A nanobody against a helical face of an HPt domain

This site on an HPt domain-containing protein posed a problem of mixed chemistry. Its largely helical surface set small, nonpolar alanines and valines among glutamines, asparagines and charged residues. A binder had to cover exposed hydrocarbon while leaving the neighboring polar groups either partnered or in water.

Target sequence: MIYNLDKINEMAEGDMDFINSVISVFLDEVPQDLEGLEAALGQQNYEQVYQLAHKIKPNVDLLGMEQTRAVALQIETLGKNEANMNEIQAVFPVLKKDIHQVVSELKKDFNL

Starting nanobody (VHH): EVQLVESGGGLVQAGGSLRLSCVASGIGFRIYNAAWYRQPPGNERDWVATIIGPFKFYADSVKGRFTVSRDNAKNTLYLQMNSLEPEDTATYYCWDHEAEIWGQGTLVTVSS

Structure prediction before any mutation:
Amino acid sequence: MIYNLDKINEMAEGDMDFINSVISVFLDEVPQDLEGLEAALGQQNYEQVYQLAHKIKPNVDLLGMEQTRAVALQIETLGKNEANMNEIQAVFPVLKKDIHQVVSELKKDFNL
Amino acid sequence: EVQLVESGGGLVQAGGSLRLSCVASGIGFRIYNAAWYRQPPGNERDWVATIIGPFKFYADSVKGRFTVSRDNAKNTLYLQMNSLEPEDTATYYCWDHEAEIWGQGTLVTVSS
């Protein structure tokens, strides 16, 4: 299990509607943002790489995915600095794999 | 107050090896998600290797010859450089992703 709900539970303070809302937004938005990020890499579009990594980062952080957050942060910083596309391309597969895995786990764990 | 200090550079013959160290200092600071870059004479700073959690990534030009590692007990990042070539001649810098700080660099000169 690649995620945990510790941060979300602390914020929710027992509000299950809040927890379900966070999961729903993740499942609705993060896979699309990831696809956009991958396309931006193919186009060498640093602005979109920066913006989409910035958008993905807090979502994986909320799910306790600290290594995935660190990868997203690195992609964000490199995109912002418009530097080292080869480094971005090297680390991006970890982000993609982790997001695909967490989407699968969330769908299973929340019966979606 | 947080500092990164590289060491271990020097003059080495082609085919030789060197190990670079990057020691992190500062109260409460731990080097963890970090990278090595190098600046050849008269050129831009190029990515060499990145360590994020347990994951290690390398530029194509050094893959199979260089190894990045971290010793958490010593708060130290390493770059083991084997099979050195004259094109590896550069000032090598470590960079910490979370603190966004650079070291001062250590010069590596590879002679034929």

All structures and effects on binding described here were computed, not measured. Residues are numbered sequentially along each chain, without an antibody numbering scheme.

In the starting model, the binder's CDR2 supplied much of the nonpolar contact. Its Ile52 lay against target Ala70, Val71 and Gln74, its Pro54 against Gln67, its Phe55 against Val94, and its Phe57 across Ala90, Val91 and Val94. Binder Thr50 and the framework residues Tyr37 and Trp47 hydrogen-bonded to target Glu87. In CDR3, His97 met target Gln74, and Glu98 formed a salt bridge with target Arg69. Each variant was made from the best design so far and compared with it.

The swap p.Ile52Thr was predicted to be strongly deleterious. Isoleucine had covered target Ala70, Val71 and Gln74, whereas the threonine variant could not be placed reliably on the target. A shorter side chain bearing a hydroxyl probably suited this largely nonpolar spot poorly. The starting design was kept.

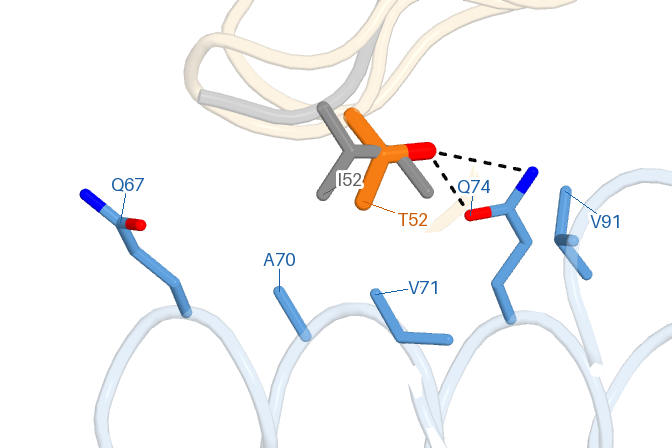
Binder swap p.Ile52Thr near target Gln67, Ala70, Val71, Gln74 and Val91, with the old side chain gray, the new one orange and target residues blue. These views use one predicted model apiece and draw its polar contacts as dashes; the description keeps to bonds found in a majority of the models.

With p.Gly28Thr + p.His97Ala, predicted affinity increased greatly. Position 28, in CDR1, had no consistent target contact before or after. His97 had rested against target Gln74, while alanine only grazed Gln74 and Thr77. Elsewhere, binder Tyr32 and Asn33 settled against target Ala70, with Asn33 hydrogen-bonding to its backbone, and binder Trp47 lost its hydrogen bond to target Glu87. Removing the imidazole may have let CDR1 approach, but neither swap was tested alone. Both were carried forward.

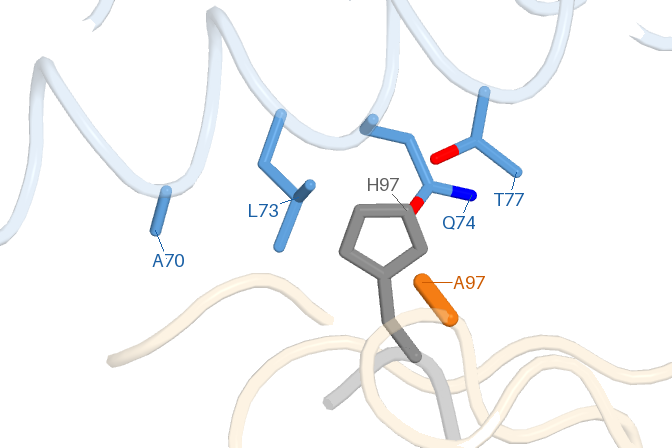
Binder swap p.His97Ala beside target Ala70, Leu73, Gln74 and Thr77.

The variant p.Asn33Gly + p.Thr50Arg ranked far worse. Binder Asn33 had hydrogen-bonded to target Gln74 and the Ala70 backbone, and binder Thr50 to target Glu87; the variant had no dependable binding geometry. Glycine removed the bonding amide, and arginine, though complementary to glutamate in charge, may have been too long for the space. Either could have been responsible.

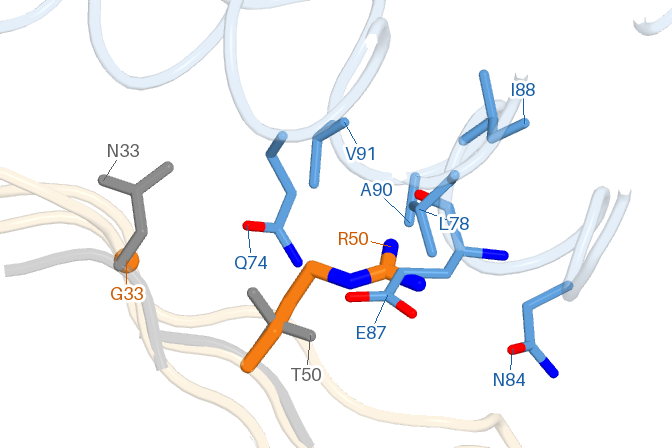
Binder swaps p.Thr50Arg + p.Asn33Gly laid onto the earlier design's pose, near target Gln74, Leu78, Glu87 and Val91.

The calculation favored p.Phe55Tyr. Phenylalanine had by then been touching target Gln67, Val71 and Val94, and tyrosine kept only Val94, so the contacts did not explain the gain. Tyrosine preserves the aromatic ring and adds a hydroxyl, which might suit the border between nonpolar surface and water. This variant became the best design so far.

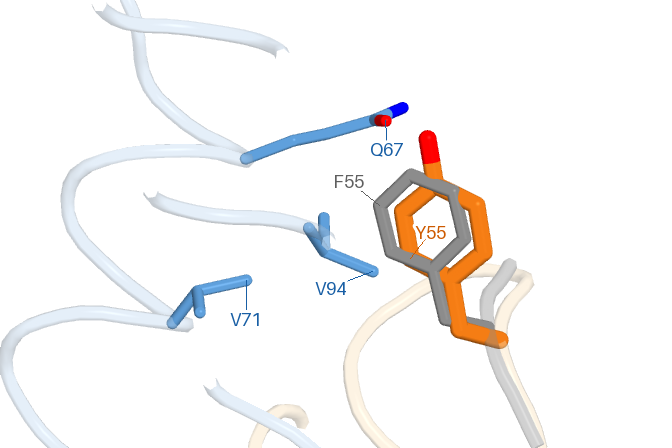
Binder swap p.Phe55Tyr with target Gln67, Val71 and Val94.

Predicted affinity decreased with p.Thr50Ser. Serine preserved the hydrogen bond to target Glu87 but lost threonine's contact with target Gln74. Binder Tyr55 gained contact with target Val71, while binder Glu98 left target Leu73. Threonine's methyl group therefore seemed to contribute packing that a hydroxyl alone could not supply, and it was retained.

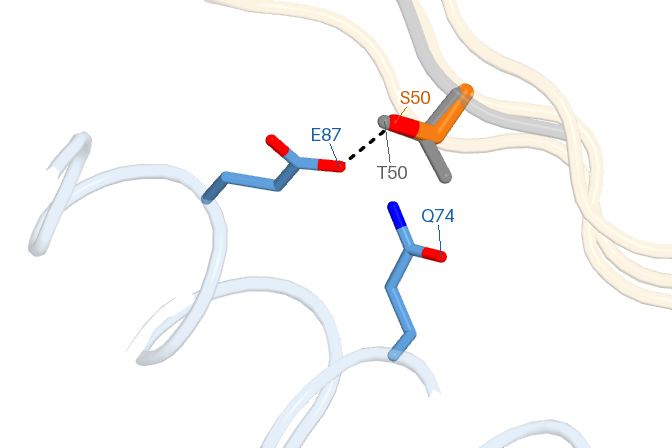
Binder swap p.Thr50Ser with target Gln74 and Glu87.

Tried again in the current background, p.Ile52Thr ranked worse. This time the complex could be modelled: threonine still met target Ala70 and Val71, but lost isoleucine's contacts with Gln74 and Val91. Binder Tyr55 picked up target Val71 without making up the difference. The position appeared to need the reach and hydrophobicity of isoleucine.

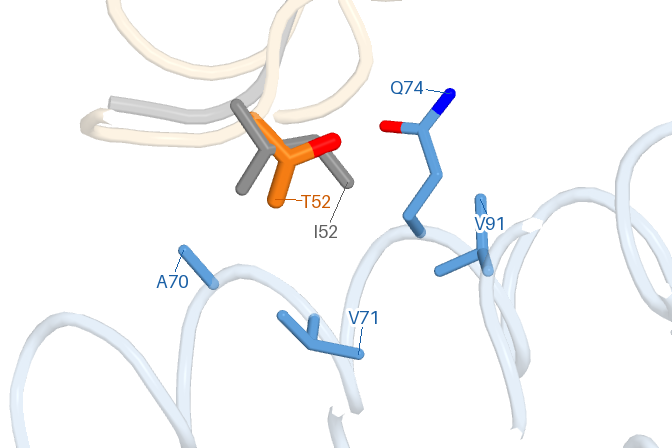
Binder swap p.Ile52Thr among target Ala70, Val71, Gln74 and Val91.

The swap p.Arg30Asn was predicted to be neutral. Neither side chain at this CDR1 position made lasting contact with the target, which was consistent with the loss of a positive charge mattering little. The swap was not adopted.

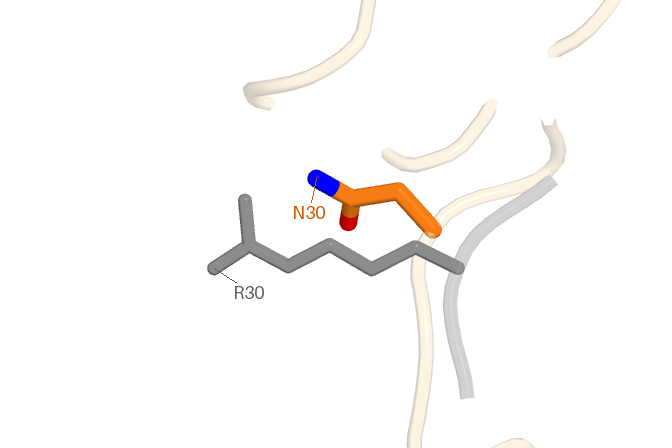
Binder swap p.Arg30Asn, with no target residue close enough to be drawn.

The variant p.Phe57Tyr was strongly disfavored by the calculation. Both rings lay across target Ala90, Val91 and Val94, so the contacts alone did not account for the drop. Plausibly the added hydroxyl was crowded, or was shielded from water without a partner on this nonpolar patch. The same chemical change had been favored at binder position 55, showing how much the surroundings mattered.

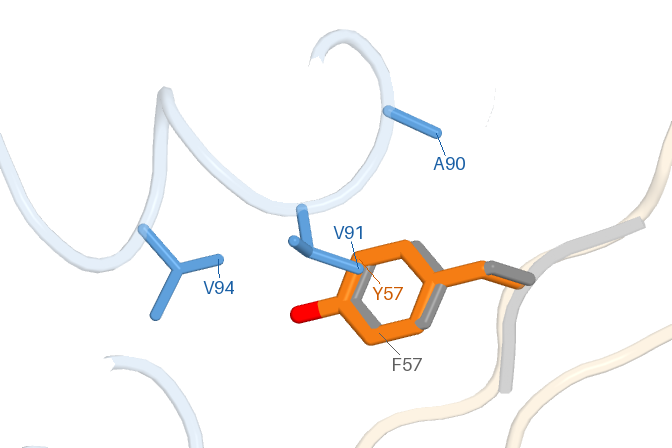
Binder swap p.Phe57Tyr over target Ala90, Val91 and Val94.

For p.Ile52Val + p.Tyr55Val, predicted affinity fell sharply. Binder Val52 kept target Ala70 and Val71 but no longer reached Gln74 or Val91. Binder Val55 only brushed target Gln67 and Val94, where tyrosine had rested against Val94. Target Gln67 gained hydrogen bonds from binder Tyr32 and the Val52 backbone, and lost contact with binder Pro54. Shrinking both side chains probably cost more packing than those bonds repaid, though the individual shares were unknown.

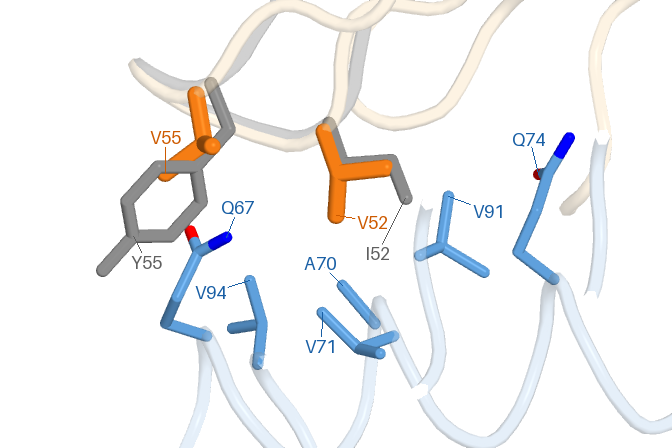
Binder swaps p.Ile52Val + p.Tyr55Val with target Gln67, Ala70, Val71, Gln74, Val91 and Val94.

The swap p.Phe57His ranked far worse. The modelled binder adopted a different pose, in which histidine had left target Ala90, Val91 and Val94 for Ala12, Asp15 and Phe18, hydrogen-bonding to Asp15 and the Ala12 backbone. A smaller, polar ring apparently could not hold the original patch, and the new contacts were weak evidence for a useful second site.

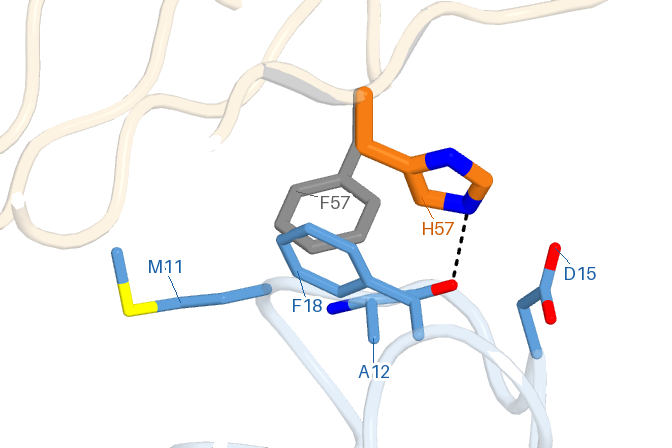
Binder swap p.Phe57His, with the old binder laid onto the new pose, near target Met11, Ala12, Asp15 and Phe18.

The pair p.Ala35Asp + p.Phe57Leu was predicted to be highly deleterious. Binder Ala35 had sat at the fringe of target Gln74 and Glu87, and Phe57 on the alanine and valine patch; the variant's placement was uncertain. Aspartate may have been repelled by Glu87, and leucine lacked the broad face of a ring, but the two effects could not be separated.

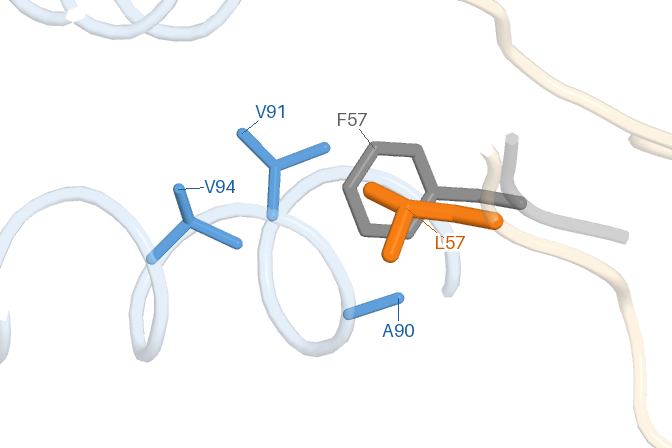
Binder swap p.Phe57Leu with target Ala90, Val91 and Val94.

With p.Pro54Ser, the ranking was essentially unchanged. Proline had leaned against target Gln67, whereas serine hydrogen-bonded to it through both backbone and side chain. Binder Tyr55 also gained contact with target Gln67 and Val71. The new bonds may merely have offset lost contact with water and the lost rigidity of proline. Proline stayed.

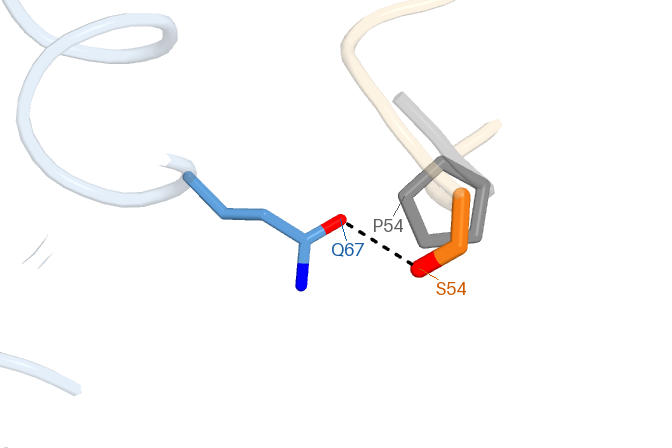
Binder swap p.Pro54Ser beside target Gln67.

The calculation heavily disfavored p.Ile52Arg + p.Phe57Met. The original residues had together covered the target's nonpolar stretch from Ala70 and Val71 to Ala90, Val91 and Val94, and no trustworthy complex emerged without them. Arginine brought a long, charged group to that surface and methionine replaced a rigid ring with a flexible chain, either of which could have disrupted the fit.

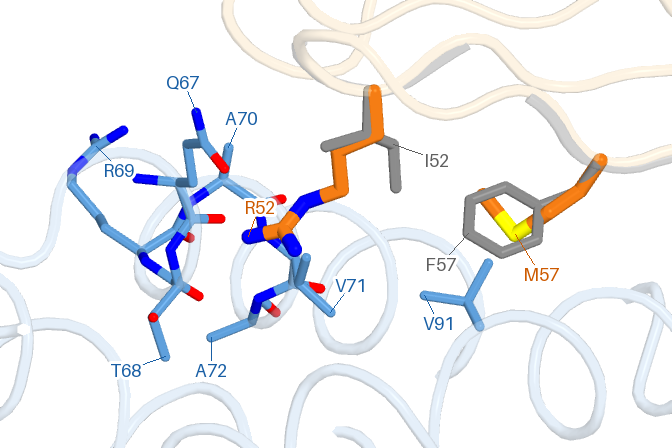
Binder swaps p.Ile52Arg + p.Phe57Met laid onto the earlier design's pose, near target Gln67, Arg69, Ala70, Val71 and Val91.

The combination p.Ile52Leu + p.Phe57Arg ranked far worse. The same nonpolar contacts again gave way to an unresolved binding mode. Arginine over target Ala90, Val91 and Val94 seemed the likelier cause, but leucine branches differently from isoleucine and was never tested alone at binder position 52.

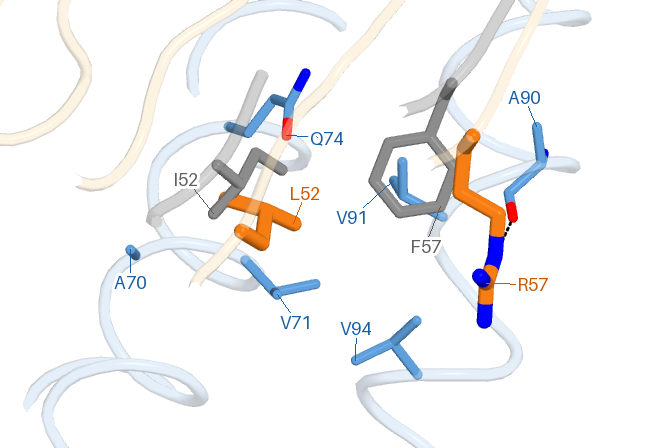
Binder swaps p.Ile52Leu + p.Phe57Arg with target Ala70, Val71, Gln74, Ala90, Val91 and Val94.

The swap p.Glu98Ile was predicted to be beneficial. This CDR3 glutamate had formed a salt bridge with target Arg69 and lain against Leu73. Isoleucine gave up the bridge and only skimmed Leu73, while binder Tyr55 gained contact with target Val71. The local contacts offered no clear explanation, although an exposed salt bridge often contributes little once the cost of stripping water from its charges is paid. This became the best design so far.

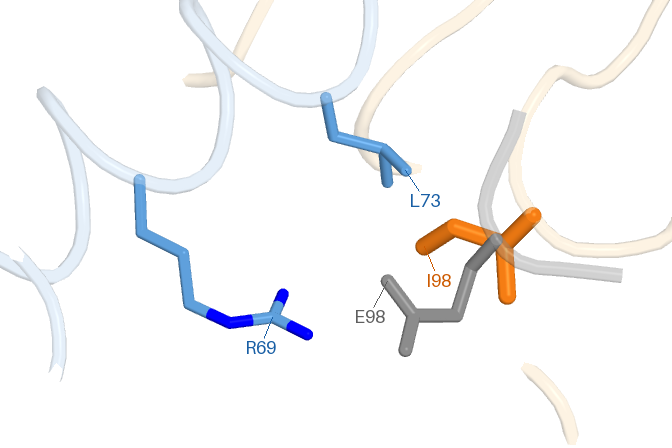
Binder swap p.Glu98Ile with target Arg69 and Leu73.

Predicted affinity decreased for p.Phe29Leu + p.Tyr55Leu. Binder position 29 made no persistent target contact in either form. Binder Tyr55 had by now been hydrogen-bonding to target Gln67 and covering Val71 and Val94; leucine touched Gln67 and Val94 but lost the bond and Val71. Binder Tyr32 and the Ile52 backbone bonded to target Gln67, while binder Pro54 left it. Losing tyrosine was a plausible cause, though Phe29 might have helped to shape CDR1.

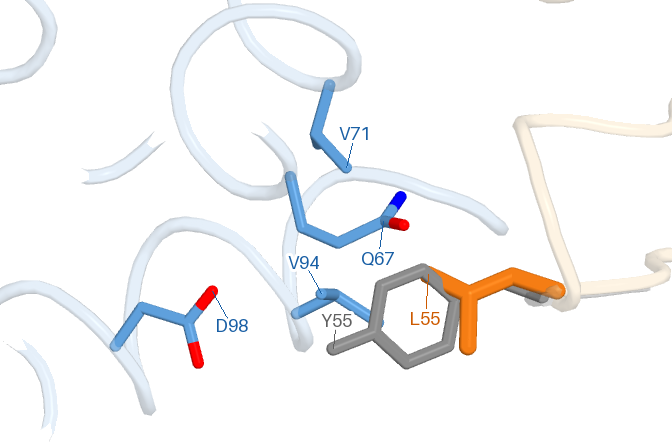
Binder swap p.Tyr55Leu with target Gln67, Val71, Val94 and Asp98.

The variant p.Arg30Ser + p.Tyr55Leu was strongly disfavored. Binder position 30 remained without steady target contact, and leucine again lost the bond to target Gln67 and the contact with Val71. Binder Tyr37 also parted from target Asn84, and binder Ile52 from target Val91. The repeated decline pointed toward the shared leucine, but without an isolated swap neither its role nor the larger drop could be assigned.

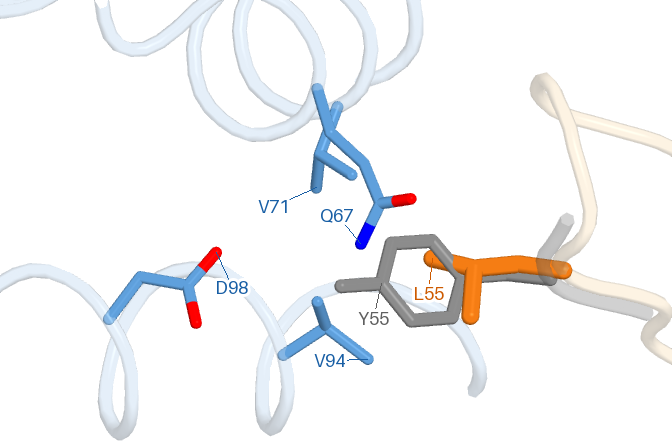
Binder swap p.Tyr55Leu near target Gln67, Val71, Val94 and Asp98.

With p.Tyr32Glu + p.Phe57Asp, predicted affinity dropped steeply. Binder Tyr32 had covered target Ala70, and Phe57 had covered target Ala90, Val91 and Val94; the variant found no credible placement. Both swaps put a carboxylate where a ring had met hydrocarbon, probably sacrificing packing while making burial costly. Neither was kept.

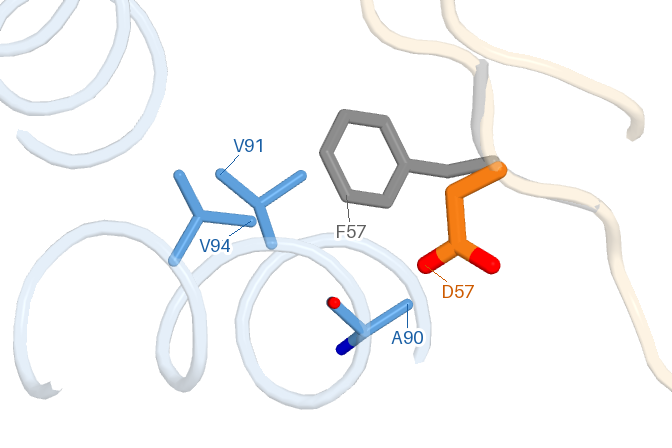
Binder swap p.Phe57Asp laid onto the earlier design's pose, with target Ala90, Val91 and Val94.

The best design overall carried p.Gly28Thr + p.Phe55Tyr + p.His97Ala + p.Glu98Ile. It ranked far better than the start, and its interface was modelled with confidence.

Final sequence: EVQLVESGGGLVQAGGSLRLSCVASGITFRIYNAAWYRQPPGNERDWVATIIGPYKFYADSVKGRFTVSRDNAKNTLYLQMNSLEPEDTATYYCWDAIAEIWGQGTLVTVSS

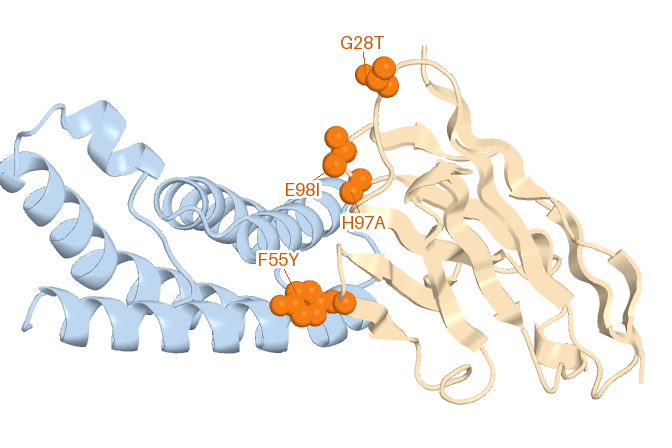
The whole final complex, with the target pale blue, the binder pale orange and side chains that differ from the start as orange spheres.

Taken together, the predictions favored close nonpolar coverage of the target's alanines and valines by CDR2. Binder position 57 did best with phenylalanine over target Ala90, Val91 and Val94, and every variant replacing it ranked far worse, even with tyrosine. Position 52 favored isoleucine, spanning target Ala70, Val71, Gln74 and Val91. Position 55 favored tyrosine, able to meet target Val71 and Val94 while bonding to Gln67, and position 50 favored threonine, bonding to target Glu87 while touching Gln74.

Around this core, the final model placed binder Tyr32 and Asn33 on target Ala70, Tyr37 and Trp47 around target Glu87, Trp95 against target Thr77, and Glu100 in a salt bridge with target Lys80. Alanine at binder position 97 was favored together with threonine at 28, and isoleucine was preferred to glutamate at 98. Positions 30 and 54 each tolerated the single swap tried. The predictions argued against shortening the core side chains, placing polar or charged groups on the nonpolar patch, and trading packing for additional hydrogen bonds.